The target is a PPOX class F420-dependent oxidoreductase from Nitrososphaerota, possibly just one domain of it, and the binder is a nanobody. All structures and binding effects here come from computation, not experiment.

Target sequence: MEIPPEKKYIALKTFKKNGDGVVTPVWYVKEENSLWVTTRKKTAKVKRIRNNNKVQIAISDFSGNPKGQWFYGIAKIVEGDVAKRAIRLRNKKYGFMSKVVSLFSSSKGDYVVYHIEDEFQDK

Starting nanobody: QVQLVESGGGLVQSGDSLRLSCTASGRTIRGFVMGWYRQAPGKRRELVADITPVGITEYADSVKGRFTISRDNTKDTVYLQMNSLKPEDTAVYYCNAFDPEYGEVYWGKGTQVTVSS

Backbone model:
Amino acid sequence: MEIPPEKKYIALKTFKKNGDGVVTPVWYVKEENSLWVTTRKKTAKVKRIRNNNKVQIAISDFSGNPKGQWFYGIAKIVEGDVAKRAIRLRNKKYGFMSKVVSLFSSSKGDYVVYHIEDEFQDK
Amino acid sequence: QVQLVESGGGLVQSGDSLRLSCTASGRTIRGFVMGWYRQAPGKRRELVADITPVGITEYADSVKGRFTISRDNTKDTVYLQMNSLKPEDTAVYYCNAFDPEYGEVYWGKGTQVTVSS
Repeated sequence: MEIPPEKKYIALKTFKKNGDGVVTPVWYVKEENSLWVTTRKKTAKVKRIRNNNKVQIAISDFSGNPKGQWFYGIAKIVEGDVAKRAIRLRNKKYGFMSKVVSLFSSSKGDYVVYHIEDEFQDK
Repeated sequence: QVQLVESGGGLVQSGDSLRLSCTASGRTIRGFVMGWYRQAPGKRRELVADITPVGITEYADSVKGRFTISRDNTKDTVYLQMNSLKPEDTAVYYCNAFDPEYGEVYWGKGTQVTVSS
């Protein structure tokens, strides 16, 4: 998946049961050929991915307007130390490092962390 | 819910400066990405500038070096300082907010900027 690591936003397209796509902007971290995305558990995109884990991704502006081609991905939930690491990478990239990621509050489960891999290309 | 209200637009001459303000109500902007879009008559809405919660900025090439985005989280306000204005900067300027936690986007109603030659 040819997503640059240095950009700030992707448009994430997730799908309703009727097949309609819904586009929302999200922050991401690129690691090799995959992406990490962290979002709140109680959001419609999380419900949509639970029903259909196929997603589409494009580099976007901060409002989710795509600026390039769409890529096809598979989103999988990660948990535990893998999820905590992904959250630390997100905070490092977007500047939340000094804000209050305490080891004492690391068990709070307000967030879902997705690992998104390329559906068609193995890189 | 977040409501965004822009102010500071007006008619100015080429070479003048203007400062736009956008004040949010309903929720603090502390965690939001804030920004400005503009739309000239008959043109697509285009990104002008954005600023992250921690102050990292991005600018359209057409405004780099002339425009500066800044934020004051204590007043829930974002600013666009526009220097060396040109007639091609004439547009409606829209404030925009992105909540990265929920993936939510909010738009202001816009303020007109007109630059005469």

Residues are numbered sequentially along each chain, not by an antibody scheme. The starting design surrounds the target's F62 with V33, Y37, L47, D50, N96 and F98. Its CDR3 loop reaches further: F98 also lies against the target's Y9, P25 and V26, while E101 forms a salt bridge with the target's R40. Each round mutates the best design so far and is compared with it.

## Round 1: CDR1 and CDR3

What does V33F+G103A do? It comes out far behind in the prediction, with no reliable binding pose. V33 sits against the target's Y9, W27 and F62, where a phenyl ring may be too bulky, though the methyl added at 103 could also contribute.

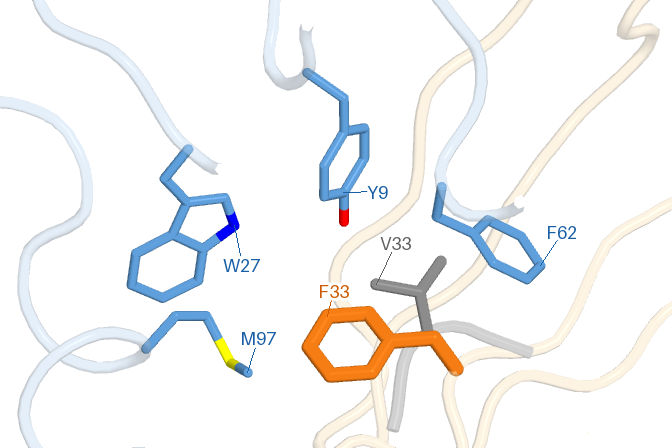
V33F near the target's Y9, W27 and F62, with the old side chain gray, the new one orange and target residues blue. Dashes in these pictures mark polar contacts in a single prediction; a bond that most other predictions lack is treated as absent in the text.

## Round 2: CDR1 and CDR2

How does M34Q+T52G fare? It is predicted to weaken binding sharply, and its placement is uncertain. Glycine removes the side chain that meets the target's K8. M34 only grazes the target and usually points into a nanobody's core, so glutamine might disturb the fold.

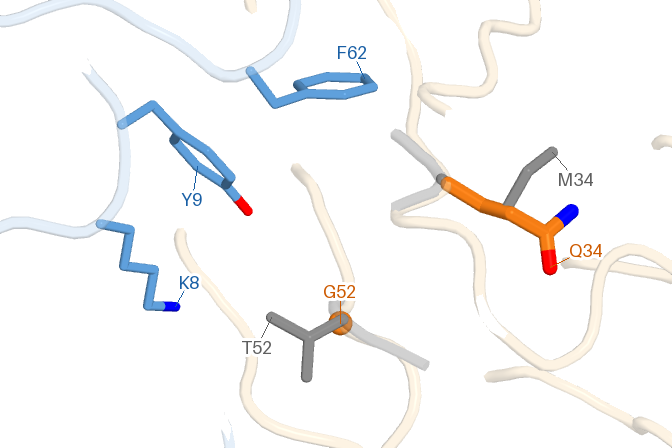
M34Q+T52G with the target's K8, Y9 and F62.

## Round 3: Positions 35 and 98

What follows from G35S+F98G? Affinity is expected to fall steeply, and no dependable pose emerges. The pair strips away the ring lying against the target's Y9, P25, V26 and F62, and adds a side chain beside F62. Either could be responsible.

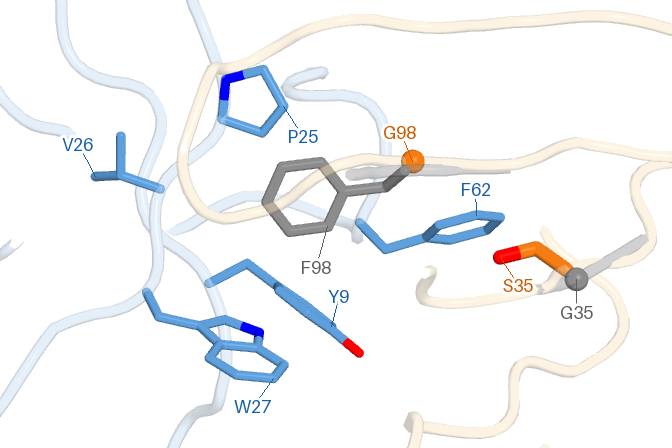
G35S+F98G overlaid on the earlier pose, with the target's Y9, P25, V26 and F62.

## Round 4: Position 103

What about G103S alone? It is predicted to strengthen binding and is kept. Glycine only brushes the target's T24, P25 and K45, whereas serine hydrogen-bonds to K45 and the P25 backbone. A small hydroxyl, able to both donate and accept, seems to suit this spot.

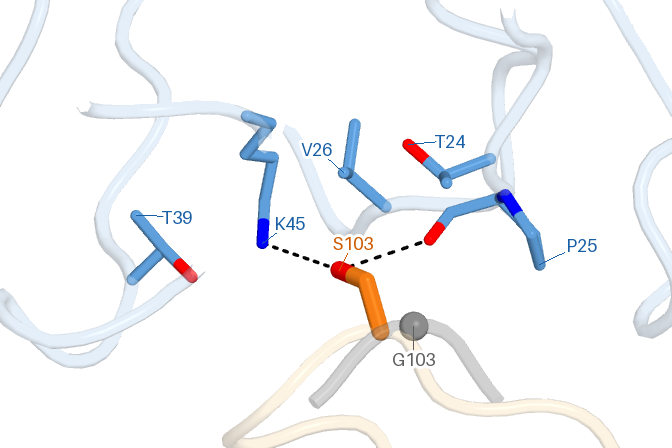
G103S among the target's T24, P25 and K45.

## Round 5: Two CDR1 glycines

How does G31M+G35S compare? It falls far behind in the prediction, without a trustworthy pose. G31 skims the target's V101 and F104, and G35 skims F62. Slight contact need not mean spare room, and glycine may also allow backbone shapes that other residues resist.

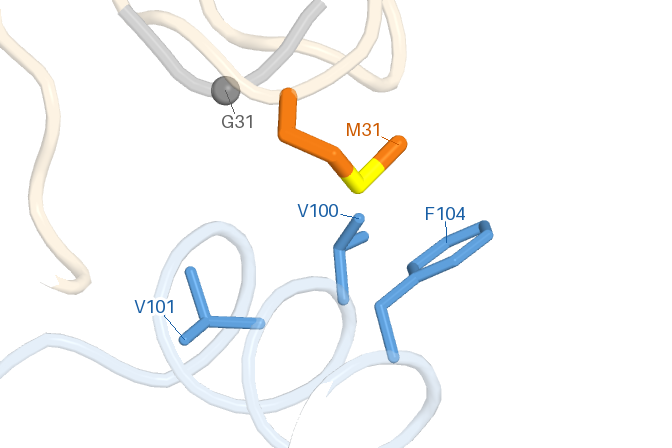
G31M near the target's V100, V101 and F104.

## Round 6: Position 52

Does T52S matter? Predicted binding is about the same, so threonine stays. In this design T52 rests against the target's M97, and serine, a methyl group shorter, hardly reaches it. That contact appears to contribute little.

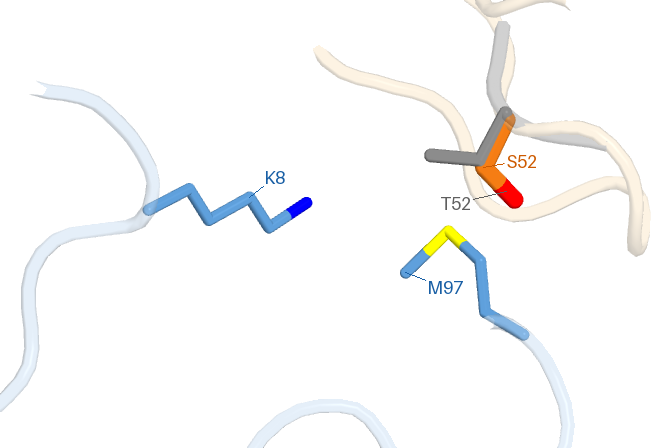
T52S with the target's K8 and M97.

## Round 7: Positions 30 and 103

What comes of R30Y+S103N? The pair is expected to reduce affinity. Y30 loses arginine's contact with the target's F104. N103 hydrogen-bonds to the target's T39, but gives up serine's bonds to K45 and the P25 backbone. The longer amide may fit less well, though the two effects cannot be separated.

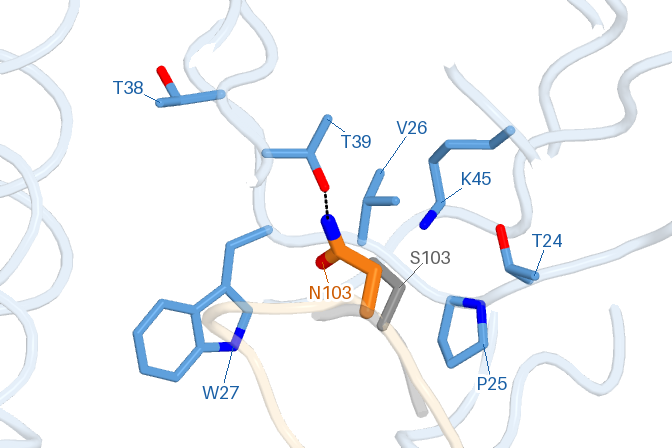
S103N with the target's P25, V26, T39 and K45.

## Round 8: Positions 33 and 35

What happens with V33Y+G35N? The prediction puts it far behind and cannot place it with confidence. Both mutations add bulk beside the target's F62, so crowding is plausible. As in round 1, an aromatic ring at 33 is not tested by itself.

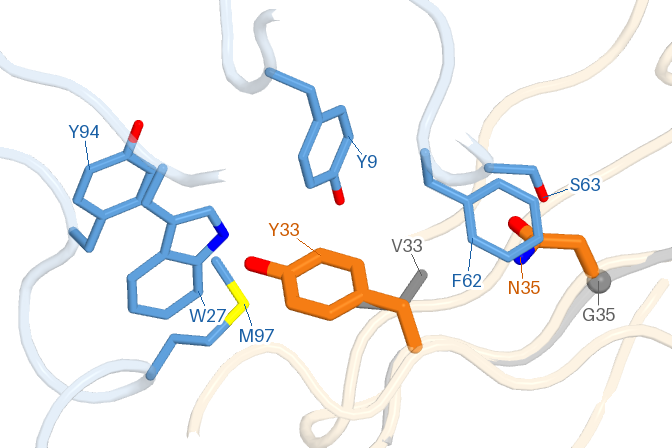
V33Y+G35N overlaid on the earlier pose, with the target's Y9, W27 and F62.

## Round 9: Positions 33 and 98

Where does V33Q+F98W land? It comes out ahead in the prediction, and both mutations are carried forward. Q33 keeps valine's contact with the target's F62 and adds a hydrogen bond to Y9. W98 extends phenylalanine's contacts to the target's V26 and W27, and its ring NH can donate the new hydrogen bond to the P25 backbone. Both seem to combine packing with a polar anchor, and the credit belongs to the pair.

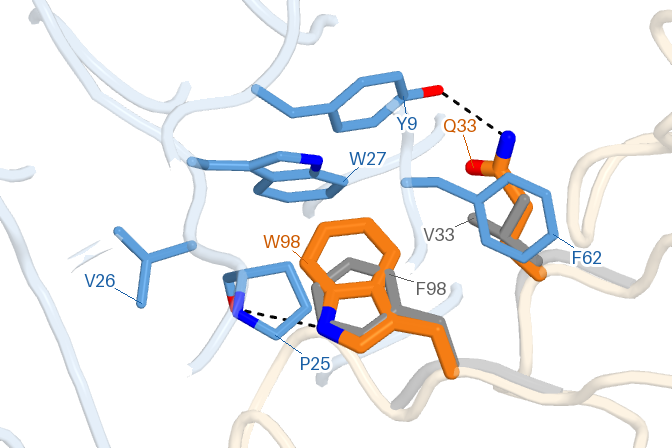
V33Q+F98W with the target's Y9, P25, V26, W27 and F62.

## Round 10: Positions 30 and 105

What is the effect of R30M+V105T? It is predicted to weaken binding greatly. M30 still meets the target's F104, but T105 loses valine's packing against the target's P25 and S63, and the binder's N96 loses its hydrogen bond to S63. A more polar side chain at 105 may loosen this edge, although losing arginine's charge could matter too.

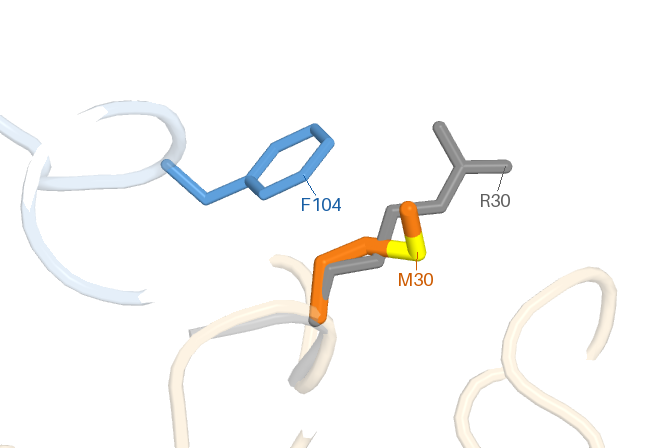
R30M beside the target's F104.

## Round 11: Positions 50 and 54

Does D50E+V54I shift the balance? Expected affinity is essentially unchanged, and neither is kept. E50 gains a hydrogen bond to the target's Y9, while I54 adds the target's M97 to valine's contacts with F96 and V100. Extra contacts do not guarantee a predicted gain.

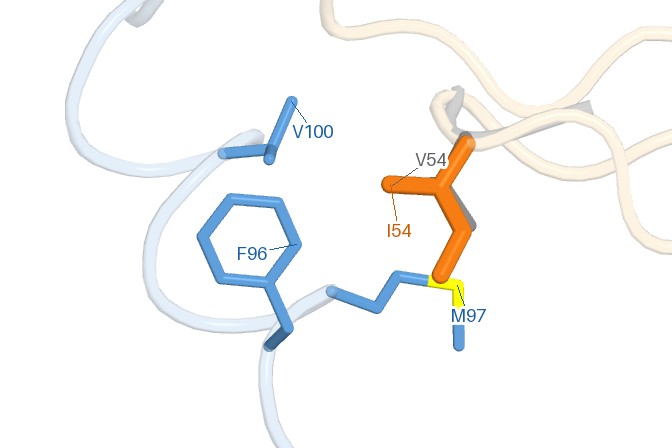
V54I with the target's F96, M97 and V100.

## Round 12: Two CDR2 acids

And D50E+E58D? It comes out level in the prediction and is set aside. E50 again bonds to the target's Y9, while the shorter D58 loses the salt bridge to the target's K8. The effects may cancel, or both may be small.

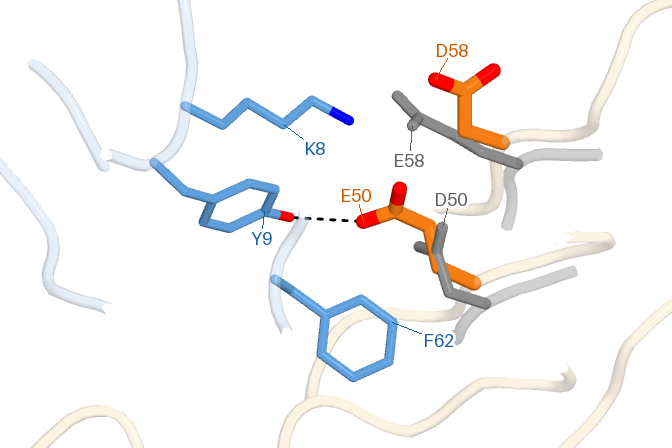
D50E+E58D with the target's K8, Y9 and F62.

## Round 13: Positions 50 and 52

What does D50E+T52N bring? Predicted binding hardly moves, so the best design so far stands. N52 touches the target's M97 as threonine does, and E50 repeats its bond to the target's Y9. CDR2 seems tolerant of such modest substitutions.

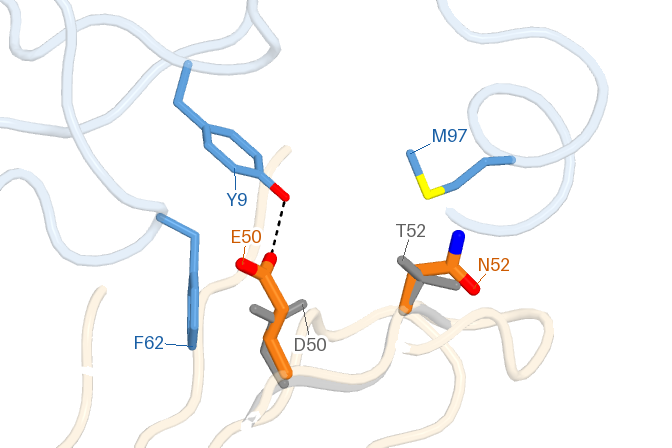
D50E+T52N with the target's Y9, F62 and M97.

## Round 14: Position 35

What does G35S do by itself? It is expected to reduce affinity severely. Serine presses against the target's F62, and nearby the binder's N96 loses contact with that ring while Y37 loses its hydrogen bond to the target's D61. Glycine apparently leaves room that F62 needs, which could also explain rounds 3, 5 and 8.

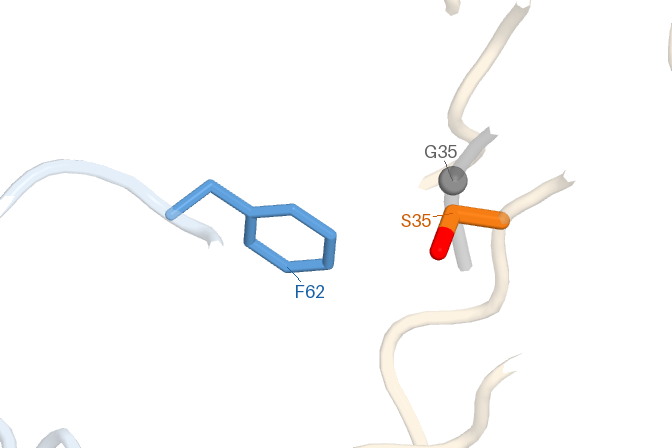
G35S next to the target's F62.

## Round 15: Along CDR3

How does Y102T+V105L turn out? The pair is expected to enhance affinity, and both are adopted. T102 retains contact with the target's R40 and T43, trading tyrosine's bond to the S107 backbone for one from its own backbone to K45. L105 stays against the target's S63 but leaves P25. The binder's D99 and E101 gain hydrogen bonds to the target's S105 and T39, respectively, suggesting that the loop settles more closely.

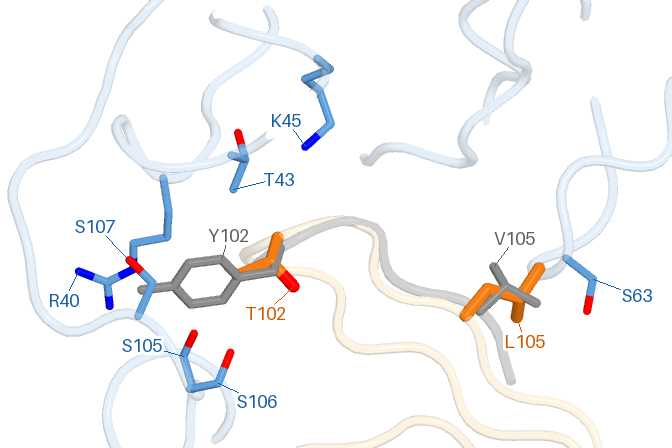
Y102T+V105L with the target's R40, T43, K45 and S63.

## Round 16: Positions 103 and 104

What results from S103D+E104L? The prediction places it far behind, in a shifted pose. D103 forms a salt bridge with the target's R90, but serine's bonds to P25 and K45 are gone. L104 has no lasting target contact, and both it and the binder's R27 lack the earlier hydrogen bonds to the target's S106. The new salt bridge apparently cannot make up for these losses.

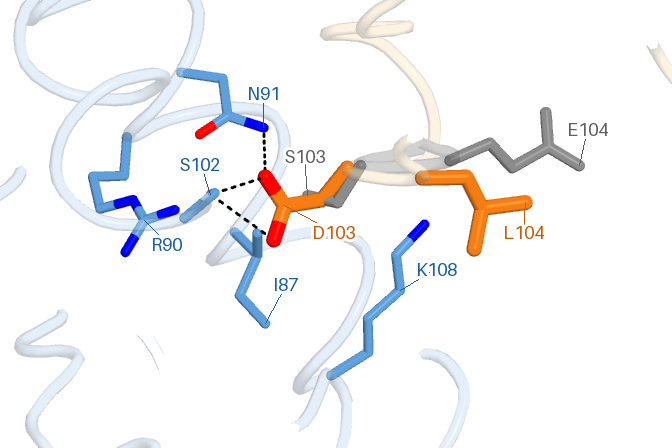
S103D+E104L with the target's I87, R90, N91 and S102, the old binder overlaid on the new pose.

## Round 17: Positions 98 and 102

How does W98R+T102Y perform? Binding is predicted to weaken drastically, and the pose is unreliable. Arginine brings a flexible, charged chain to the target's largely nonpolar patch of Y9, P25, V26, W27 and F62. That looks a poor match, though restoring tyrosine at 102 may contribute.

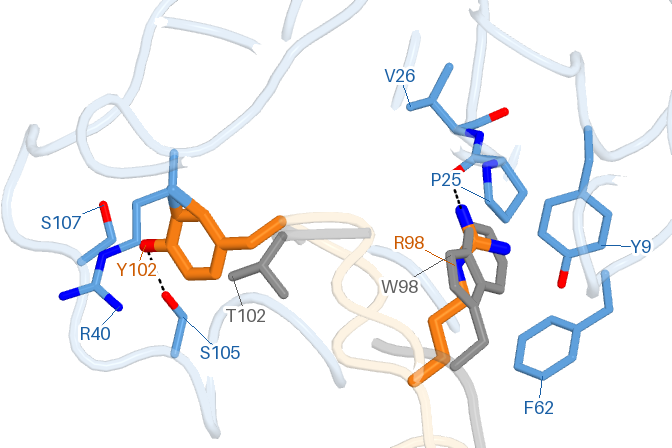
W98R+T102Y with the target's Y9, P25, R40 and F62.

## Round 18: Positions 33 and 102

What if Q33V+T102Y restores two starting residues? Expected affinity drops a long way. V33 still meets the target's Y9 and F62 but cannot hydrogen-bond to Y9, and Y102 lacks the backbone bond to the target's K45. At least one of Q33 and T102 therefore seems important.

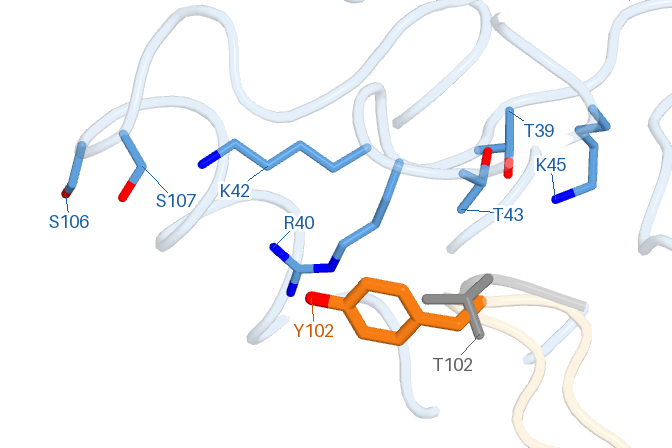
T102Y with the target's R40, T43 and K45.

## Round 19: Revisiting 33 and 98

And what of Q33V+W98F, which reverses round 9? It trails by a wide margin in the prediction. The hydrogen bonds to the target's Y9 and P25 backbone disappear from these positions, as does the ring's contact with the target's V26 and W27. This supports the pair without dividing the credit.

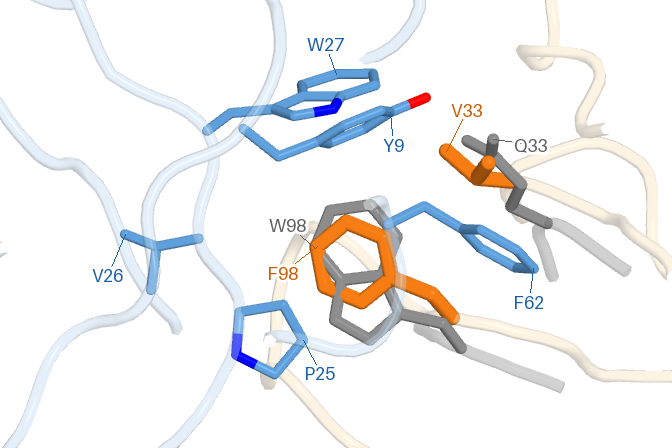
Q33V+W98F with the target's Y9, P25, V26, W27 and F62.

## What the target wants

The best design overall comes from round 15 and carries V33Q+F98W+Y102T+G103S+V105L. It comes out far ahead of the start in the prediction, with a confidently modelled interface.

Final nanobody: QVQLVESGGGLVQSGDSLRLSCTASGRTIRGFQMGWYRQAPGKRRELVADITPVGITEYADSVKGRFTISRDNTKDTVYLQMNSLKPEDTAVYYCNAWDPETSELYWGKGTQVTVSS

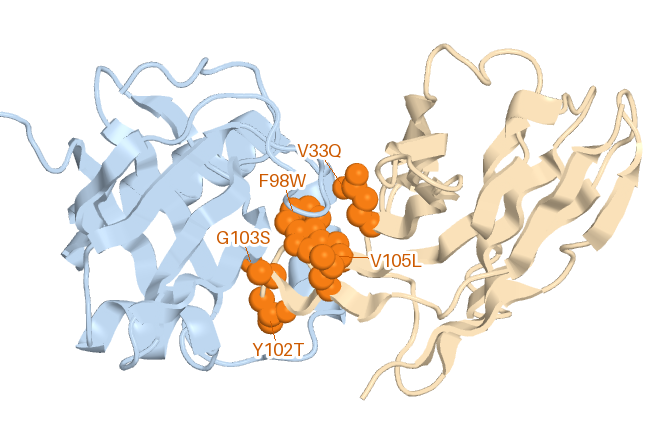
The final complex, with the target pale blue, the binder pale orange and side chains that differ from the start as orange spheres.

Around the target's Y9, P25, W27 and F62, the predictions favor a large aromatic that can donate a hydrogen bond at binder position 98, a slender polar side chain at 33, and glycine at 35. Along CDR3 they favor a small hydroxyl at 103 to bridge the target's P25 and K45, and compact T102 together with nonpolar L105. Only G35 and S103 are supported by single mutations. The binder's Y37, N96 and E101 also carry the modelled interface, bonding to the target's D61, S63 and R40 among them, but are never varied.

Modest changes in CDR2 make little predicted difference. The predictions argue most clearly against adding a side chain at 35. With less certainty, since these come in pairs, they also disfavor aromatic rings at 33, glycine or arginine at 98, asparagine or aspartate at 103, threonine at 105, and replacing R30 or E104.